Interviewer: What surface does the binder cover on this DUF4313 domain-containing protein from Bacteroidales? Here are the sequences.

Target: MNTQLAIIRSKGKEHICYREEECFVDVSYPMVTFTKGEDDFEIVKCDHPSMEETFLYQESRLSIVIEMYHNGWPALSLKDPVTHEIYTVLTVNLEDKAAFSLPDRAFVDINNNPDAMEFLLSNKLAEDTGYRRQSGWVSYPMVTLNLPTFYRLDPHAFSAILNIR

Starting minibinder: SRRRARRRRRLEKQLDTFKERVNKLKEAFPDSEKAQKLLDKLEATADFLLEKAKSAEEFAENLEEAFKEYIRKVLEEENQ

In silico complex, binder last:
């Protein structure tokens, strides 16, 4: 229990935060804080993860798997919720130096998954940063992940990813 | 006046936290003079935003937006 996370709602916007003694600190933008007794916010109760939630991808109902690449980047996959077989890996690990500064960023593997951007954006799992990184013959898009959503899906796996920071 | 002093300390802590984050980003691009220059400008922008800040919330929002803008610039410069 080295780091405890919480979803904080303030002005209709959600933040995934580290819980500290007197405040909550946004994991992506640590200058964004919510201090008890000073700021107007609520702690979102997330007692039961939405592990059974599935998403329609290429006409299949799949669940999201959240893991971490060797270098600490988020790794997102889709699996069959019944067989537990990996359907596809949505991300690609480009070993970008920015990973050290941006826990909410991921490169989308559009080379193996031509539908991945539409899937992520339409389900509000991510937002397109507009940044692209060339690797081989492919220009890979970078997205900003909706961290509160991923925390709700798998709080333990996501907490492990953030603790390496 | 105690409230005003506490707010000033909170703003200064926000700035210190932000500069620490920028410094980590500088360490990711140690050999890029262009990235270093852009990140120096980001720090100067943060100093300016502190002087204009009317609340901790406004300051945090402006710092977040500045960070997003400048990291996009750094990434574009490094990607050629």
């Amino acid at each position: 229990m080295n780091t405890q996370l919480a979803i904080i709602r303030s002005k209709g916007k959600e933040h995934i935060c580290y819980r500290e003694e007197e405040c909550f600190v946004d994991v992506s933008y640590p200058m964004v804080t919510f201090t008890k007794g000073e700021d107007d916010f609520e702690i979102v109760k997330c007692d039961h993860p939405s592990m059974e939630e599935t998403f329609l991808y290429q006409e299949s109902r799949l669940s999201i798997v959240i893991e971490m690449y060797h270098n600490g980047w988020p790794a997102l996959s889709l699996k069959d919720p019944v067989t537990h077989e990996i359907y596809t890996v949505l991300t690609v690990n480009l070993e970008d130096k920015a990973a050290f500064s941006l826990p909410d960023r991921a490169f989308v593997d559009i080379n193996n998954n031509p539908d991945a951007m539409e899937f992520l954006l339409s389900n509000k799992l991510a937002e397109d940063t507009g940044y692209r990184r060339q690797s081989g013959w492919v220009s890979y898009p970078m997205v900003t992940l909706n961290l509160p959503t991923f925390y709700r899906l798998d709080p333990h796996a996501f907490s492990a990813i953030l603790n390496i920071r | 006046s105690r409230r005003r002093a506490r707010r000033r300390r909170r703003l200064e802590k926000q700035l210190d936290t932000f500069k620490e984050r920028v410094n980590k980003l500088k360490e990711a691009f140690p050999d890029s003079e262009k990235a270093q220059k852009l990140l120096d400008k980001l720090e100067a922008t943060a100093d300016f935003l502190l002087e204009k800040a009317k609340s901790a919330e406004e300051f945090a929002e402006n710092l977040e937006e500045a960070f997003k803008e400048y990291i996009r610039k750094v990434l574009e410069e490094e990607n050629q």

Designer: The binder's first and third helices lie across the target's loop and strand from Ser28 to Thr33, and the neighbouring patch from Lys97 to Leu102. Toward the edges are the target's acidic Glu38 and Asp39, and its Tyr131. All structures and binding outcomes here are computed predictions, not measurements.

Interviewer: What does Glu64→Lys do, in the third helix?

Designer: The mutant is predicted to bind more tightly and becomes the current lead. Lysine gives up glutamate's salt bridge to the target's Lys13 but still rests against Tyr29, while binder Arg21 gains contact with target Pro30. That salt bridge appears dispensable.

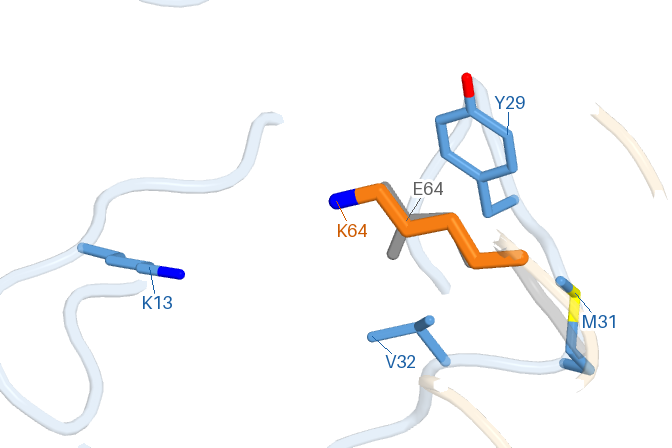
Glu64→Lys near target Lys13 and Tyr29, with the old side chain gray, the new one orange and target residues blue. Throughout, dashed lines are the polar contacts of just the one model drawn; some don't hold up in repeat predictions, and the text doesn't count them.

Interviewer: And Asn79→Arg, near the binder's end?

Designer: Predicted binding is weaker, so the lead stands. Asparagine hydrogen-bonds to the target's Arg133 and lies against it, whereas arginine only grazes Arg132. A long, positive side chain probably suits these positive neighbours poorly.

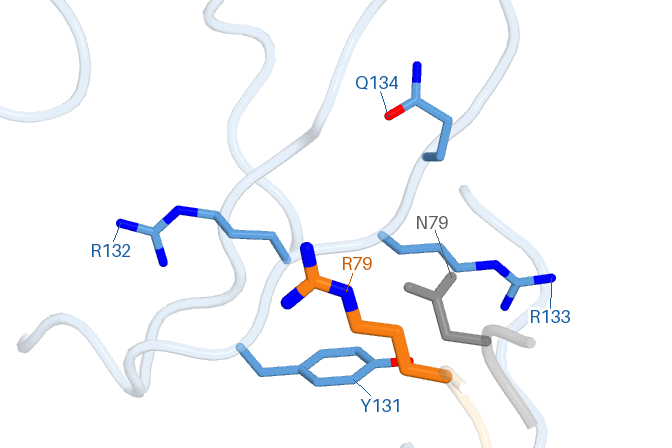
Asn79→Arg with target Tyr131, Arg132 and Arg133.

Interviewer: What about Phe67→Ala?

Designer: It is predicted to bind far more weakly and is dropped. The ring sits against the target's Tyr29 and Leu102, and with alanine there is no reliable placement for the binder. That suggests the ring is a hydrophobic anchor.

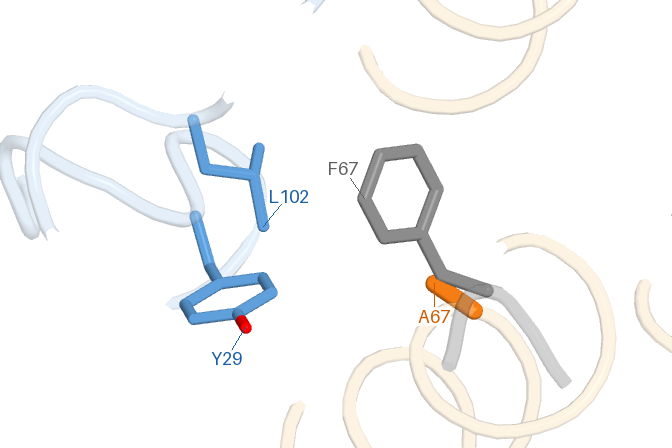
Phe67→Ala with target Tyr29 and Leu102.

Interviewer: How does Ala60→Gly fare?

Designer: This mutant takes the lead, with tighter predicted binding. Alanine presses on the target's Val32, while glycine merely brushes Val32 and Met31. Removing the methyl may let the helix settle differently: binder Lys64 now reaches Val32, and Glu57 hydrogen-bonds to target Ser10.

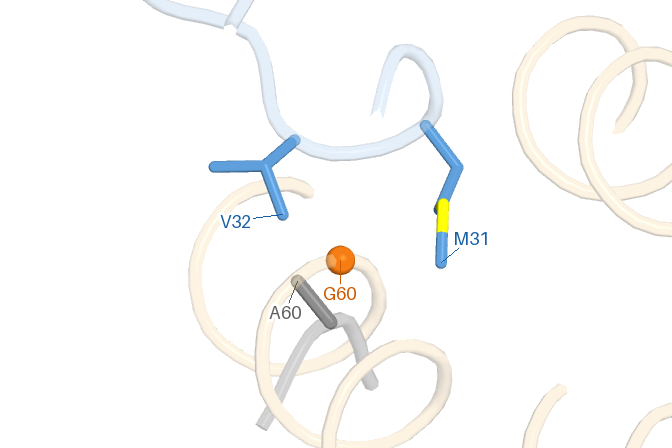
Ala60→Gly with target Met31 and Val32.

Interviewer: Suppose Ala28→Leu and Phe67→Tyr come together?

Designer: The pair is predicted to bind more weakly, and neither is kept. Leucine makes fuller contact with the target's Lys97. Tyrosine lies on target Tyr29 and hydrogen-bonds to the Ser101 backbone, but binder Arg21 loses its own bond there. This mutant alone cannot assign the blame.

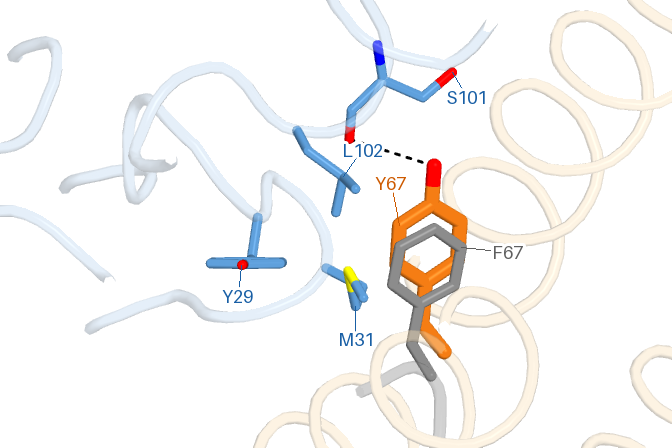
Phe67→Tyr with target Tyr29, Ser101 and Leu102.

Interviewer: What happens with Glu76→Ala?

Designer: Predicted binding is much weaker, and glutamate stays. It leans on the target's Tyr131, while alanine finds no lasting contact. Far away, binder Arg10 loses its hydrogen bonds to target Thr33, so Glu76 may help seat the whole binder.

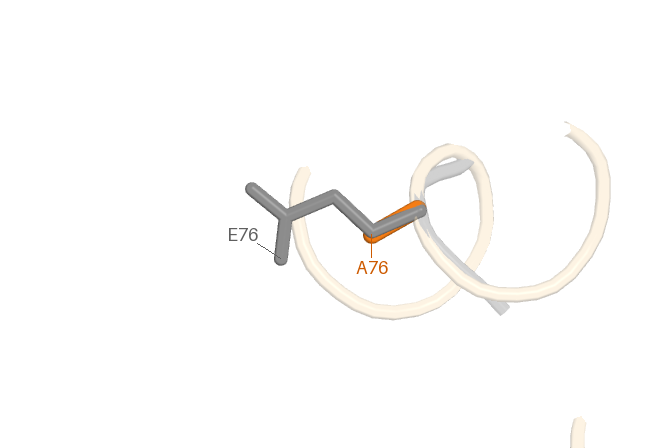
Glu76→Ala, with the old binder laid onto the new pose and no target residue close enough to draw.

Interviewer: And Arg10→Met with Glu57→Ala?

Designer: Together they are predicted to bind more tightly, and both carry forward. Methionine trades arginine's hydrogen bonds to target Thr33 and salt bridges to Glu38 and Asp39 for packing against Cys23 and Thr33. Glu57 has a salt bridge to target Lys11 but sits near the like-charged Asp39. Alanine removes both, nestles against Phe34 and Asp39, and makes backbone hydrogen bonds to Thr33 and Asp39. Binder Arg6 also gains bonds to target Glu22 and Lys36. Either mutation could be responsible.

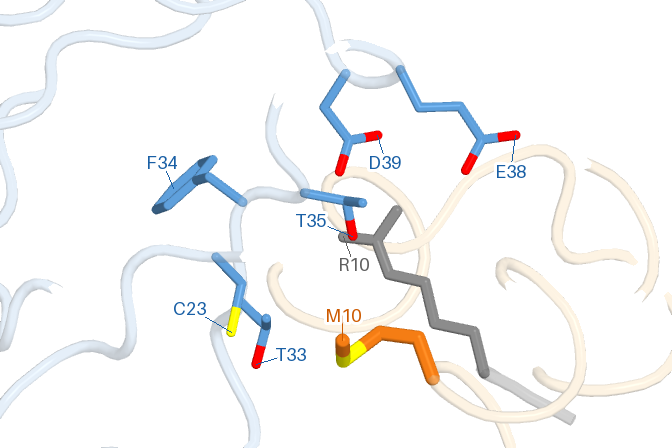
Arg10→Met with target Cys23, Thr33, Glu38 and Asp39.

Interviewer: What does Met10→Lys do from there?

Designer: The prediction is far weaker binding, so methionine remains. Lysine forms a salt bridge with the target's Glu38 but abandons Cys23 and Thr33, and binder Arg6 loses its new bonds. In this lead, the charge pair apparently cannot make up for those losses.

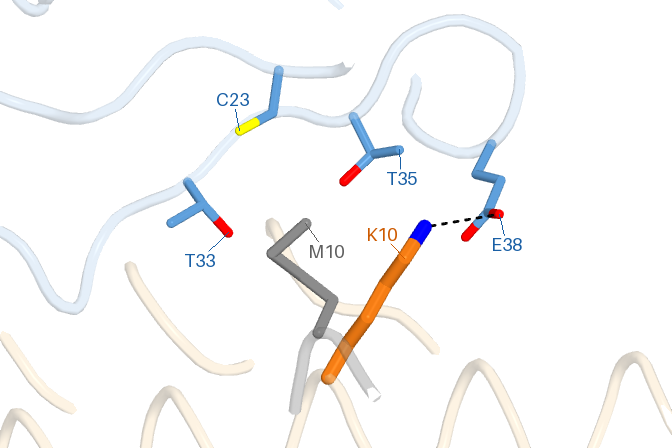
Met10→Lys with target Cys23, Thr33 and Glu38.

Interviewer: How about Arg21→Phe plus Lys24→Glu, in the first helix?

Designer: This mutant is predicted to bind more weakly and is set aside. Phenylalanine touches the target's Tyr29, Pro30, Met31 and Leu102, but cannot make arginine's hydrogen bonds to the Ser28 and Ser101 backbones. Glutamate loses lysine's contact with target Phe100. Either loss might outweigh the added packing.

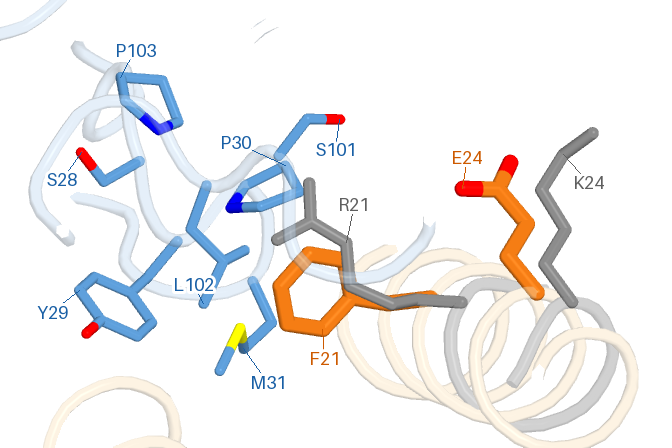
Arg21→Phe and Lys24→Glu, with target Ser28, Pro30, Ser101 and Leu102.

Interviewer: And Lys64→Ile?

Designer: Binding is predicted to be much weaker, leaving the lead unchanged. Lysine lies along the target's Tyr29 and Val32. Isoleucine holds neither, and the binder shifts. Glutamate also reaches Tyr29, so an extended, flexible chain may matter more here than hydrophobicity.

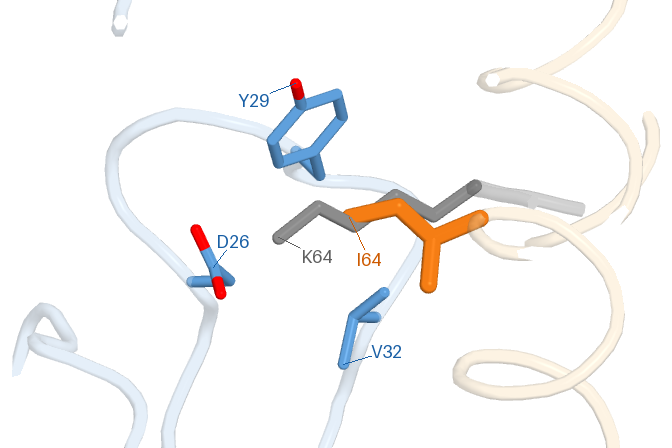
Lys64→Ile with target Tyr29 and Val32.

Interviewer: What comes of Arg72→Leu?

Designer: It is predicted to bind more tightly and becomes the current lead. Arginine's hydrogen bond to the backbone of target Thr129 gives way to leucine resting on Tyr131, and binder Leu25 gains contact with target Ser101. Covering the aromatic ring is plausibly worth more than that bond.

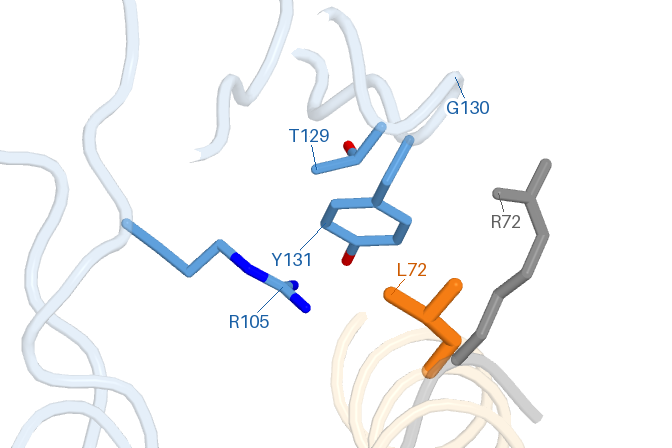
Arg72→Leu with target Thr129 and Tyr131.

Interviewer: What about Ile71→Val with Asn79→Gln?

Designer: Predicted binding is about the same, so neither is adopted. Valine keeps isoleucine's contact with the target's Leu102. Glutamine retains asparagine's hydrogen bond to target Tyr131, and exchanges packing on Arg133 for bonds to the Arg132 and Gln134 backbones. Both preserve their position's chemistry, which may explain the tie.

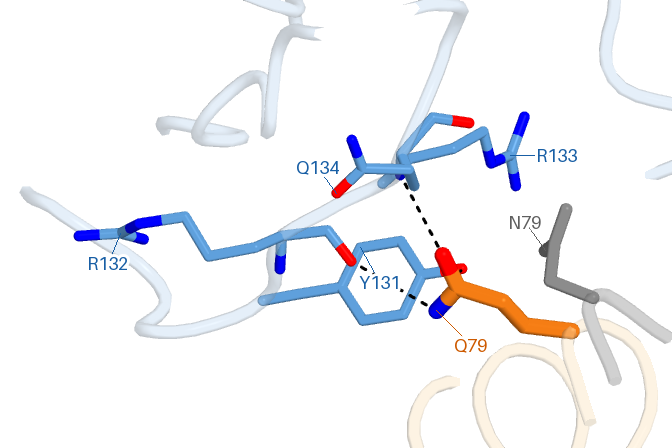
Asn79→Gln with target Tyr131, Arg132 and Gln134.

Interviewer: And Leu72→Val?

Designer: Weaker binding is predicted, and leucine stays. Valine loses the target's Tyr131 and only skims Thr129, probably because it is too short. Binder Arg21 also loses its bond to target Ser101.

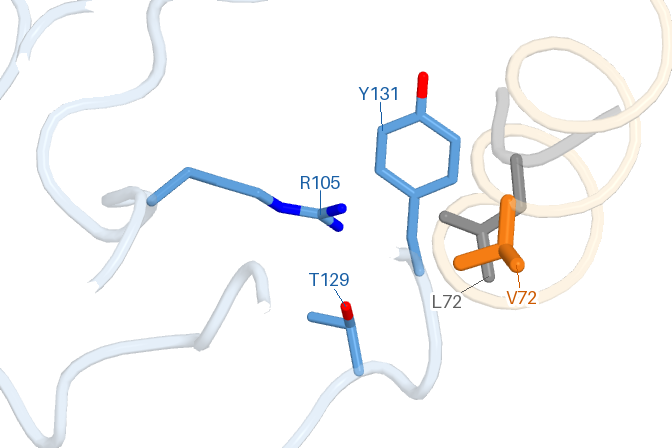
Leu72→Val with target Thr129 and Tyr131.

Interviewer: How does Ala28→Leu behave on its own?

Designer: It is predicted to bind more weakly and is not kept. Both side chains touch the target's Lys97, but binder Lys24 and Leu25 now lose target Phe100, and Leu75 loses its backbone bond to Tyr131. The bulk may nudge the binder away. It could also contribute to the earlier result with Phe67→Tyr.

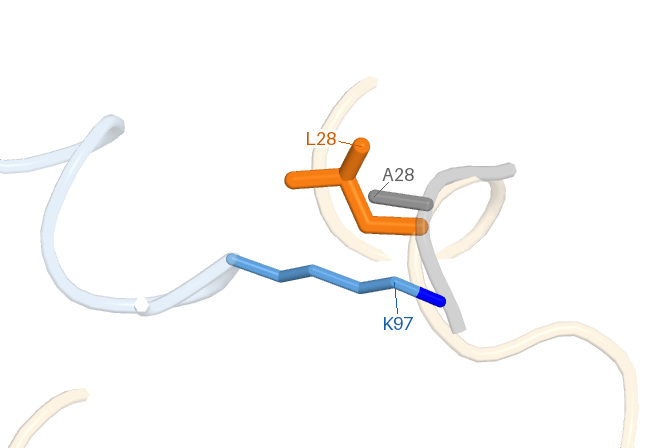
Ala28→Leu with target Lys97.

Interviewer: What does Met10→Lys do in the current lead?

Designer: This time predicted binding is essentially unchanged, and methionine is retained. Here it touches only the target's Cys23, while lysine just brushes Thr35. Methionine may have less to lose in this setting, though the contacts don't fully explain the contrast.

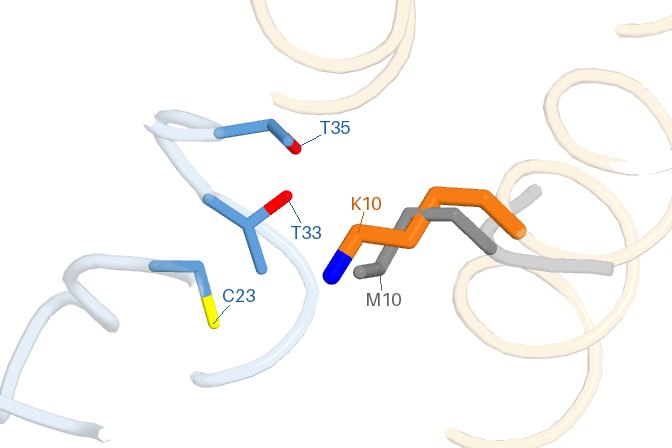
Met10→Lys with target Cys23, Thr33 and Thr35.

Interviewer: And Ser55→Asp with Ile71→Asn?

Designer: The mutant is predicted to bind more weakly, so the lead holds. Loop residue Ser55 scarcely meets the target's Asp39, and aspartate puts a like charge beside it. Asparagine keeps isoleucine's contact with target Leu102 and adds a hydrogen bond to Arg105, but binder Lys24 and Leu25 lose target Phe100. Repulsion, polarity beside a hydrophobic residue, or both could be the cause.

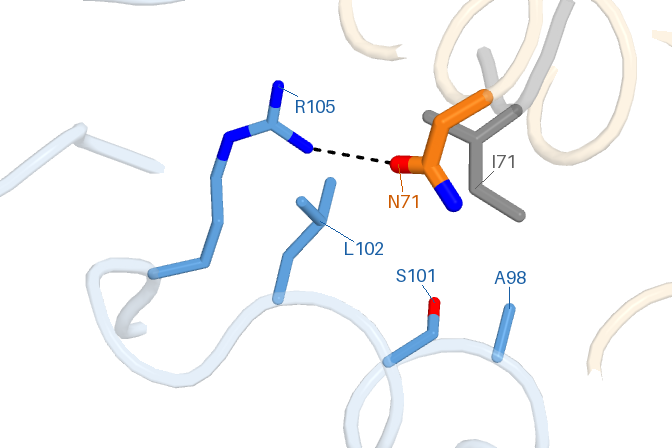
Ile71→Asn with target Leu102 and Arg105.

Interviewer: What does Thr17→Val do?

Designer: Predicted binding stays about level, and threonine remains. These similarly shaped side chains both rest on the target's Pro30, so the hydroxyl seems to matter little.

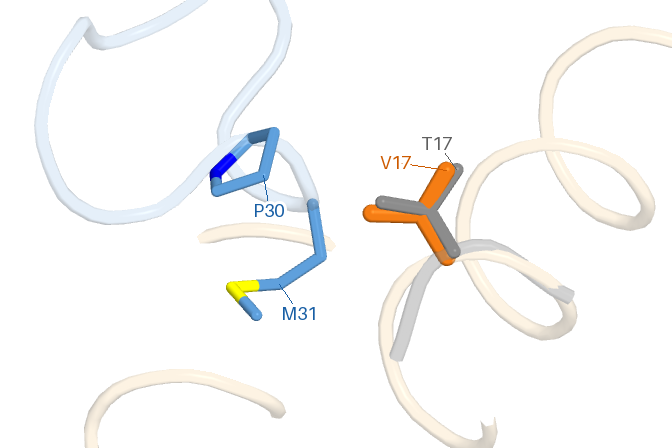
Thr17→Val with target Pro30 and Met31.

Interviewer: Which design comes out best overall?

Designer: The one carrying Arg10→Met, Glu57→Ala, Ala60→Gly, Glu64→Lys and Arg72→Leu. It is predicted to bind far more tightly than the start, with a confidently modelled interface.

Final binder: SRRRARRRRMLEKQLDTFKERVNKLKEAFPDSEKAQKLLDKLEATADFLLEKAKSAAEFGENLKEAFKEYILKVLEEENQ

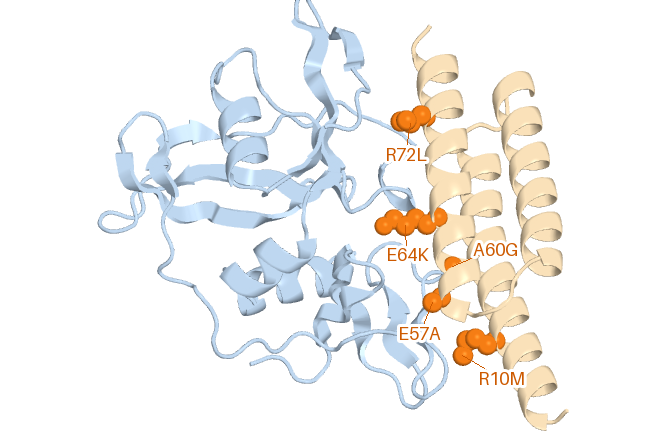
The final complex, with the target pale blue, the binder pale orange and side chains that differ from the start as orange spheres.

Interviewer: So what does this target want from a binder?

Designer: The predictions favor packing around the target's Tyr29, Val32 and Leu102, with the binder's Phe67 ring, a long Lys64 and a hydrophobic residue at 71. The target's Tyr131 is best served by binder Leu72 and Glu76, with a neutral amide at 79. They favor small residues at binder positions 28 and 60, and Ala57 together with Met10, although methionine's value depends on context. On evidence from paired mutations only, they favor keeping binder Arg21 for backbone hydrogen bonds, keeping Lys24 against target Phe100, and holding acidic residues away from target Asp39.

They disfavor alanine at binder positions 67 and 76, isoleucine at 64, valine at 72, leucine at 28 and arginine at 79. An added salt bridge or hydrogen bond does not ensure tighter predicted binding when the surrounding fit suffers.